Design review: a minibinder against a bacterial helix-turn-helix transcriptional regulator

The starting design was a 91-residue minibinder that laid two strands and a helix against its target, a bacterial helix-turn-helix transcriptional regulator. Every structure and binding effect here was computed, not measured.

Target sequence: MNLAKLRGVLAEKGITQRELAKKLGLTTKSVNAKLNGRCKISVDEAASMSKILELKEPSRIFFD

Starting design: SLFGKMEELAAMMRRYGAKVELEPEKLEIELKRNGHVIEVKVEVVDGRPSIELKFDGKSFTTDFAGLPAEEQLEKMDKLIMLTNILVLEIQ

The predicted pose of the binder on its target:
């Protein structure tokens, strides 16, 4: 899983971790932990992130 | 039902031309397209459901056996969504 690419997409789109947390129904602390590899990202969360961030190649993020 | 979600995923992937094997406690899917391979497995072993989603041999596994039935069905809906997104990526 390529978390650096995922964080890069957030930066490129100007989406904060707080905004992403709100859209996912999670706390900002939880999203920060997931984006920094301290917590696991589940399949359902990967699906939601792919949709919210309009990822062009989610395979290169979640299947690295 | 969990099997109902497995049938839904199977039907979707068959429409994409995937090879699908569906049994009451096991779903296996393989789609080869444009030089890529998407594989999906849903298994229930001793009442414990799990999923494995592969893209070009790299796996993403989720165990959801401890979840209430409603949440297990939601996880299956998200598996269906992510699988569809991956198919559209490689179309």
């Amino acid at each position: 899983m390529n978390l650096a690419k995922l964080r890069g997409v957030l930066a490129e789109k100007g989406i904060t971790q707080r905004e992403l947390a709100k859209k996912l129904g999670l706390t900002t602390k939880s999203v920060n932990a997931k984006l920094n590899g301290r917590c696991k990202i589940s399949v359902d969360e990967a699906a939601s992130m792919s949709k919210i961030l309009e990822l062009k190649e989610p395979s290169r993020i979640f299947f690295d | 039902s969990l099997f109902g979600k497995m049938e839904e995923l199977a039907a979707m992937m068959r429409r994409y031309g995937a090879k699908v094997e569906l049994e009451p406690e096991k779903l296996e899917i393989e789609l080869k397209r444009n030089g890529h391979v998407i594989e999906v497995k849903v298994e229930v072993v001793d009442g414990r459901p799990s999923i494995e989603l592969k893209f070009d041999g790299k796996s993403f596994t989720t165990d959801f056996a401890g979840l209430p039935a409603e949440e297990q069905l939601e996880k299956m809906d998200k598996l269906i969504m992510l699988t569809n997104i991956l198919v559209l990526e490689i179309q």

The binder's fourth and fifth strands covered the target's Val43 and Phe63, using Ile51, Leu53, Phe55, Lys58, Phe60 and Thr62. Along its second helix, Lys75 and Lys78 met the target's Asp44, while Met81, Leu82, Ile85 and Leu86 formed a nonpolar face running from the target's Ala47 to its Pro58 and Phe63. Farther along, binder Glu89 hydrogen-bonded to target Ser59. Each mutant was made from, and compared with, the best design so far, called the template.

The first mutant put arginine in place of Lys75 and valine in place of Ile85, and its predicted effect on binding was unfavorable. Arginine kept the salt bridge to the target's Asp44, and valine still rested on its Pro58. The contacts did not explain the loss, and neither change could be blamed alone.

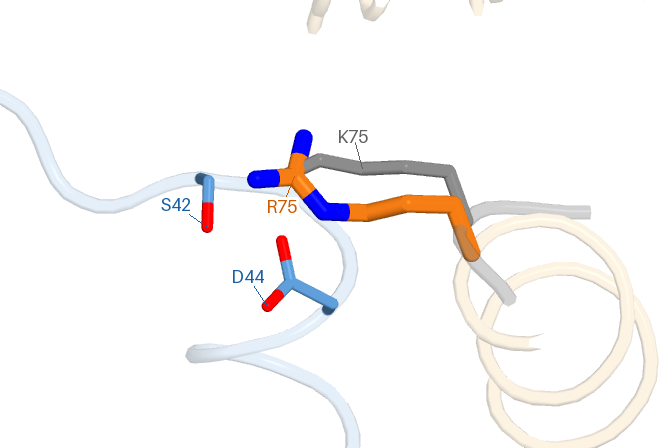
Arginine in place of Lys75 near target Ser42 and Asp44, with the old side chain gray, the new one orange and target residues blue. In every panel, a dashed line is a polar contact in that particular model; only those that persist from model to model count as bonds in the text.

With valine in place of Leu86, the modelled interaction suffered badly. Leucine had reached from the helix to the target's Ser59 and Phe63, whereas valine only grazed Phe63. Being one carbon shorter probably left this patch poorly filled.

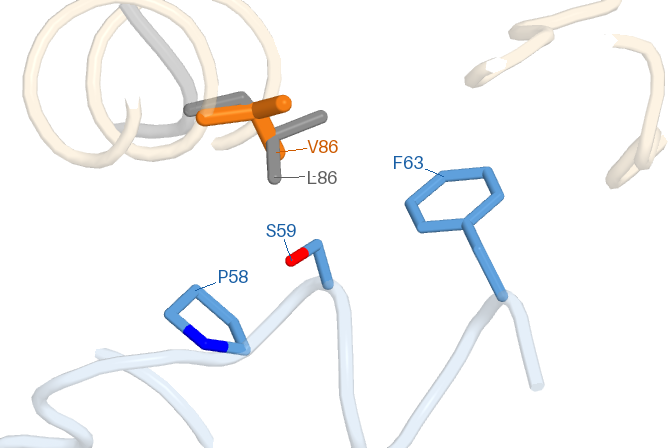
Valine in place of Leu86, with target Pro58, Ser59 and Phe63.

Tryptophan in place of Leu86 sharply reduced predicted affinity. The mutant could not be placed reliably, so its contacts were unknown. Together with the valine result, this suggested that the space beside the target's Ser59 and Phe63 suited a side chain of about leucine's size.

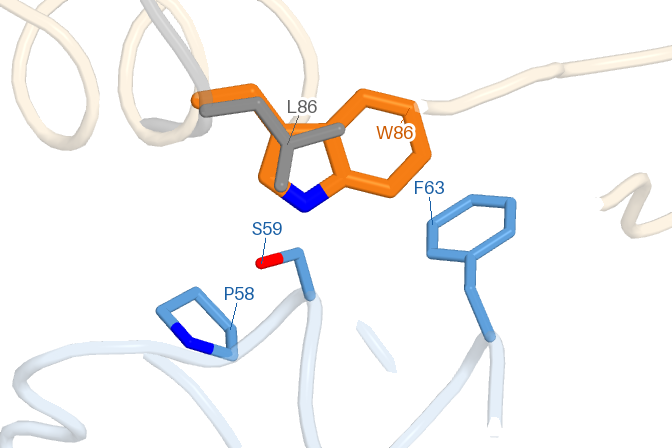
Tryptophan in place of Leu86, with target Pro58, Ser59 and Phe63.

The mutant with tryptophan in place of Leu82 was predicted to associate far less readily than the template. Leucine had touched the target's Ala47; the indole also reached Val43, Ala46, Phe62 and Phe63 and hydrogen-bonded to Ser50. However, binder Ile51 lost target Val43, and binder Lys78 lost Ala47. The bulky ring may have gained its contacts by unsettling its neighbors.

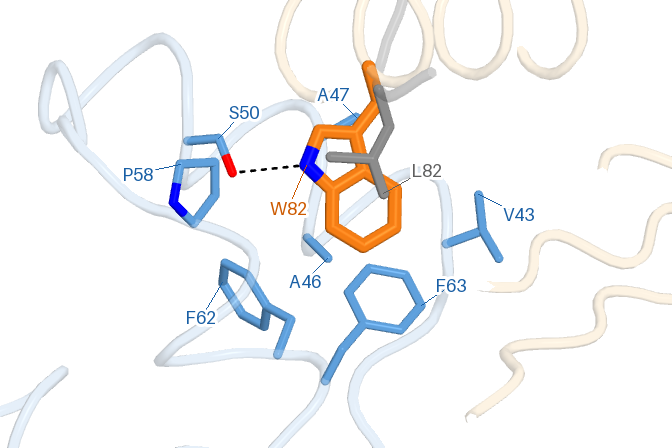
Tryptophan in place of Leu82, among target Val43, Ala46, Ala47, Ser50, Pro58, Phe62 and Phe63.

For histidine in place of Glu89, the computed binding outlook was strongly negative. Glutamate had hydrogen-bonded to both the backbone and side chain of the target's Ser59, despite lying near the like-charged Glu57. Histidine gave no dependable structure, but those bonds were plausibly worth more than any relief from repulsion.

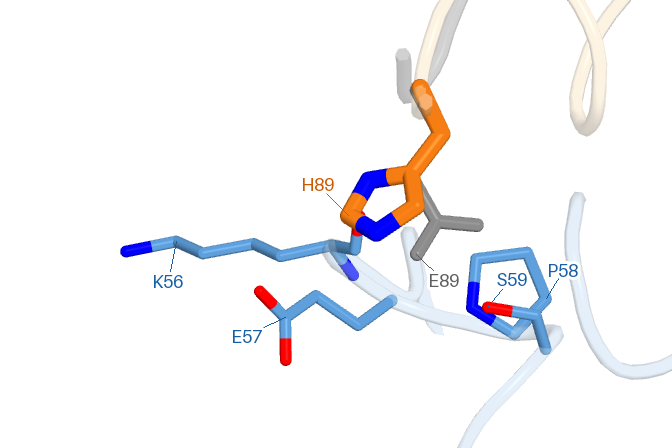
Histidine in place of Glu89, beside target Lys56, Glu57, Pro58 and Ser59.

With leucine in place of Lys58, the binder was expected to hold the target less well. Both side chains lay against the target's Phe63 and Asp64 from the fifth strand, so the contacts offered no explanation. Losing a positive charge near Asp64 was one possibility, although lysine had formed no salt bridge there.

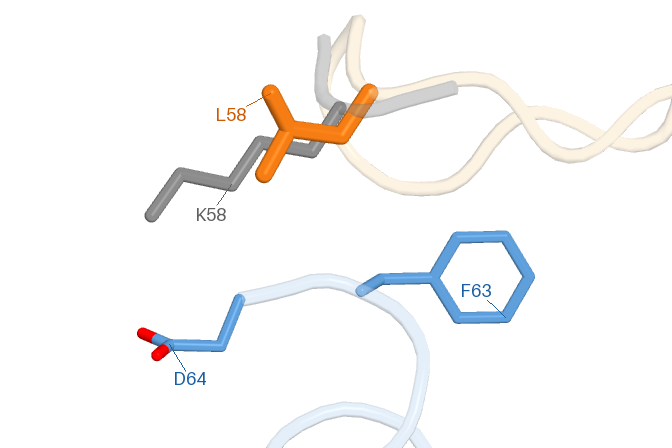
Leucine in place of Lys58, with target Phe63 and Asp64.

Glutamine in place of Leu79 was unfavorable in the prediction. This helix position went from brushing the target's Val43 to sitting against it, while binder Ile51 lost its own contact with that valine. A polar amide was probably a poor substitute for hydrocarbon there.

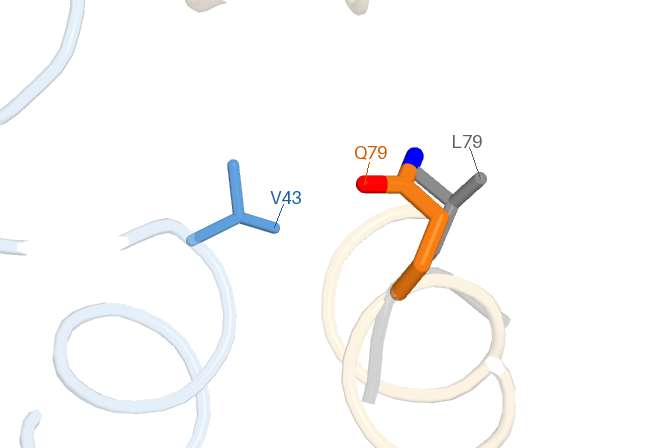
Glutamine in place of Leu79, beside target Val43.

The modelled interaction benefited from methionine in place of Ile51. The new side chain still met the target's Val43 from the fourth strand, and binder Leu82 gained contact with target Ala46. A flexible, unbranched chain may have let the surfaces settle together. This mutant became the template.

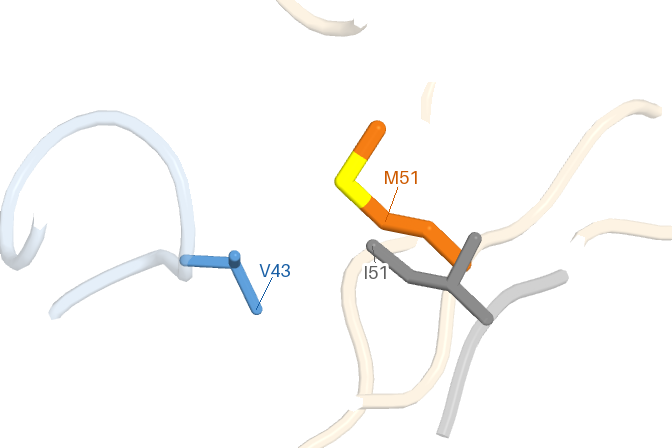
Methionine in place of Ile51, beside target Val43.

Predicted affinity fell with valine in place of Met81. Methionine had spanned the target's Ala47 and Lys51, but valine kept only Lys51, and binder Leu82 lost its new contact with target Ala46. The position appeared to need more reach, and valine's branching is also generally less suited to a helix.

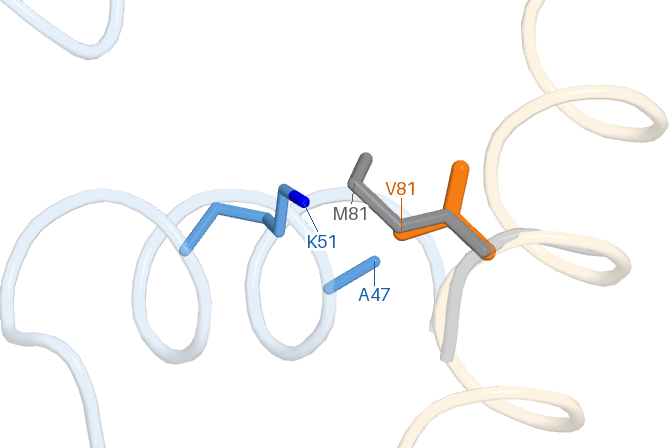
Valine in place of Met81, with target Ala47 and Lys51.

A mutant with glutamate in place of Leu53 and alanine in place of Glu89 was computed to bind much less readily. Glu53 still lay on the target's Phe63, setting a charge against a nonpolar ring. Ala89 gave up the hydrogen bonds to target Ser59 and only skimmed Lys56, while binder Leu82 traded target Ala46 for Phe63. Either change could have been costly, and their shares could not be separated.

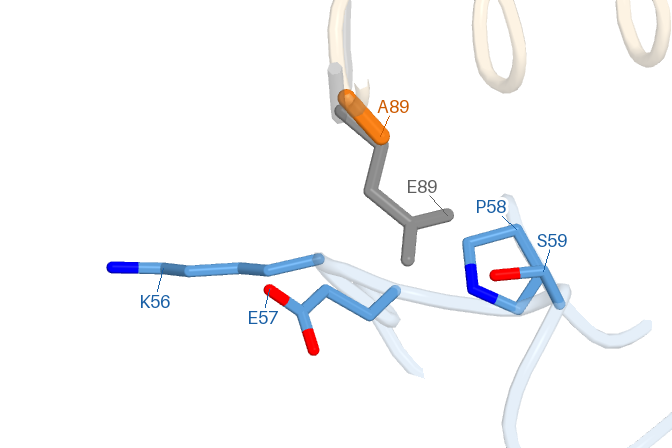
Alanine in place of Glu89, beside target Lys56, Glu57, Pro58 and Ser59.

For asparagine in place of Lys78, the predicted outlook was decidedly poor. Asparagine stayed against the target's Asp44 and Ala47 but made no hydrogen bond to its Ser48. That missing bond, and the loss of positive charge beside Asp44, probably accounted for the large decline.

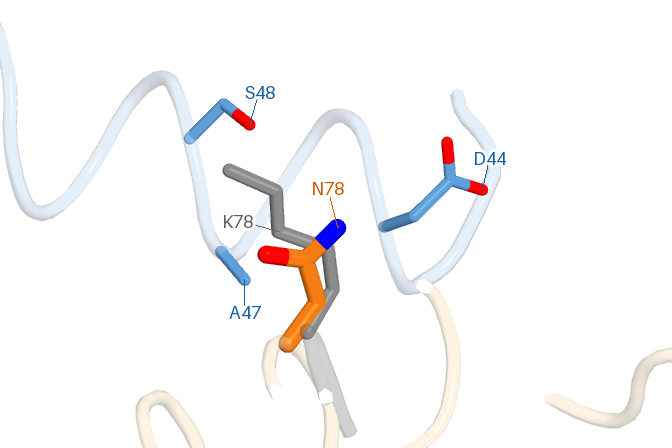
Asparagine in place of Lys78, with target Asp44, Ala47 and Ser48.

With glutamate in place of Lys78 and leucine in place of Met81, the design was expected to bind far worse. Both positions lost the target's Ala47, the bond to Ser48 disappeared, and an acid now faced Asp44. On the fifth strand, binder Phe60 lost target Ser42, and binder Thr62 lost its packing and hydrogen bond with target Val43. Charge repulsion was a plausible cause, though neither change was tested alone.

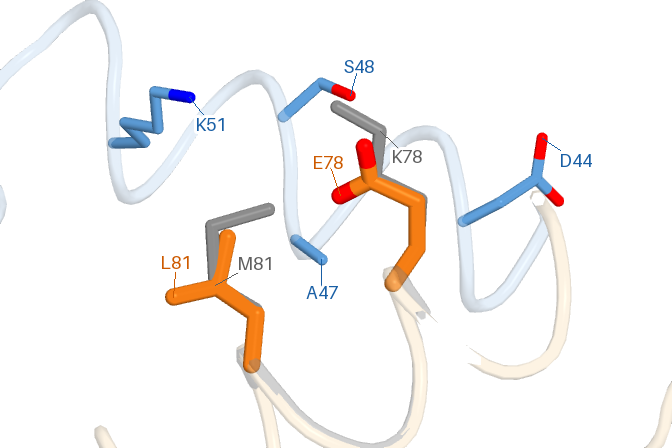
Glutamate in place of Lys78 and leucine in place of Met81, with target Asp44, Ala47, Ser48 and Lys51.

Valine in place of Phe60 was predicted to be favorable. In the template, the ring had touched the target's Met1, Ser42, Val43, Ala46 and Phe63. Valine gave up Met1 and Ala46 and added Phe62, while binder Leu79 and Leu82 gained target Val43 and Phe63, respectively. A smaller residue well suited to a strand may have let the helix close in. The change was carried forward with Met51.

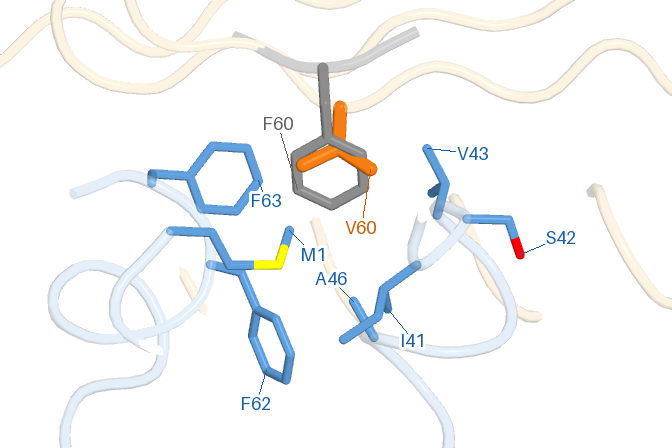
Valine in place of Phe60, among target Met1, Ile41, Ser42, Val43, Ala46, Phe62 and Phe63.

The computed interaction was essentially unaffected by arginine in place of Phe55. Arginine kept this fourth-strand position's contacts with the target's Ser59 and Phe63, perhaps through its long aliphatic stem, although binder Glu89 no longer packed against Ser59. The template kept phenylalanine.

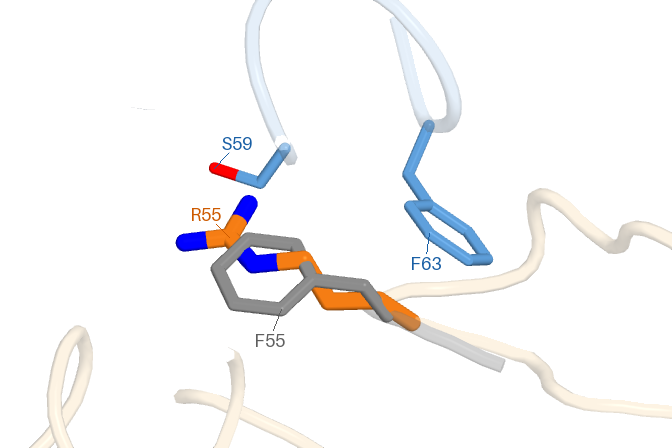
Arginine in place of Phe55, with target Ser59 and Phe63.

With methionine in place of both Phe64 and Ile85, predicted affinity improved. Binder position 64, in a loop, had no lasting target contact before or after. Met85 kept the target's Pro58 and also reached its Ser50. Binder Leu53 gained target Val43, and binder Thr61 formed a backbone-to-backbone hydrogen bond with the same valine. Binder Thr62 exchanged packing on target Ser42 and Val43 for a hydrogen bond to Asp44. The longer reach of Met85 was the more visible explanation, but the loop change could have helped the neighboring strand shift. Both entered the template.

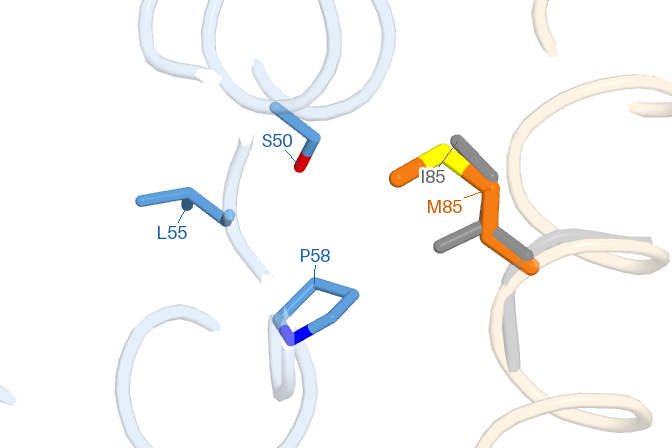
Methionine in place of Ile85, with target Ser50, Leu55 and Pro58.

The mutant with tyrosine in place of Lys58 was predicted to associate about as readily as the template. Lysine by then touched only the target's Phe63, and tyrosine added Asp64. A positive charge thus seemed dispensable, and a polar tip may have been what leucine had lacked. The change was not kept.

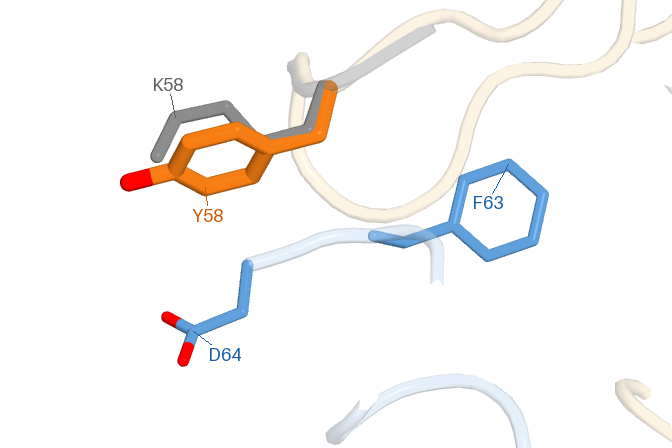
Tyrosine in place of Lys58, with target Phe63 and Asp64.

For tyrosine in place of Lys54, the modelled outlook was roughly neutral. Either side chain at this fourth-strand position made only glancing contact with the target's Phe63. The backbone bond between binder Thr61 and target Val43 was lost without evident cost, and the template stayed as it was.

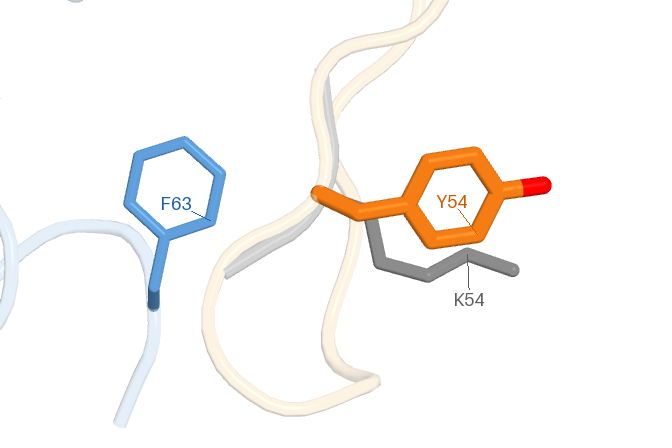
Tyrosine in place of Lys54, near target Phe63.

The best design overall carried methionine in place of Ile51, Phe64 and Ile85, and valine in place of Phe60. It was predicted to bind far better than the start, with a confidently modelled interface.

Final design: SLFGKMEELAAMMRRYGAKVELEPEKLEIELKRNGHVIEVKVEVVDGRPSMELKFDGKSVTTDMAGLPAEEQLEKMDKLIMLTNMLVLEIQ

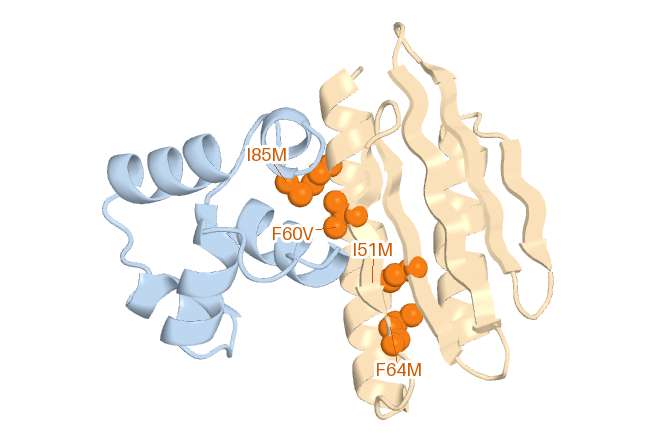
The final complex, with the target pale blue, the binder pale orange and side chains that differ from the start as orange spheres.

Taken together, the predictions favored well-fitted nonpolar cover for the target's Val43, Ala47, Pro58 and Phe63. On the binder's strands, that meant methionine at 51, leucine at 53 and a compact valine at 60. On its helix, it meant leucine at 79, 82 and 86, and the reach of methionine at 81 and probably 85, the latter tested only alongside Met64. The favored polar anchors were binder Lys75 and Lys78 beside target Asp44 and Ser48, binder Thr62 bonded to target Val43 and Asp44, and binder Glu89 bonded to target Ser59. The binder's edge positions were more forgiving, accepting tyrosine at 54 or 58 and arginine at 55, though not leucine at 58.

The predictions disfavored tryptophan at binder positions 82 and 86, valine at 81 and 86, glutamine at 79, and every mutant that replaced Lys78 or Glu89. A charge at 53 was suspect but never isolated. Fit appeared to matter more than how many target residues a side chain touched, since each improved mutant also brought unchanged binder residues into new contact.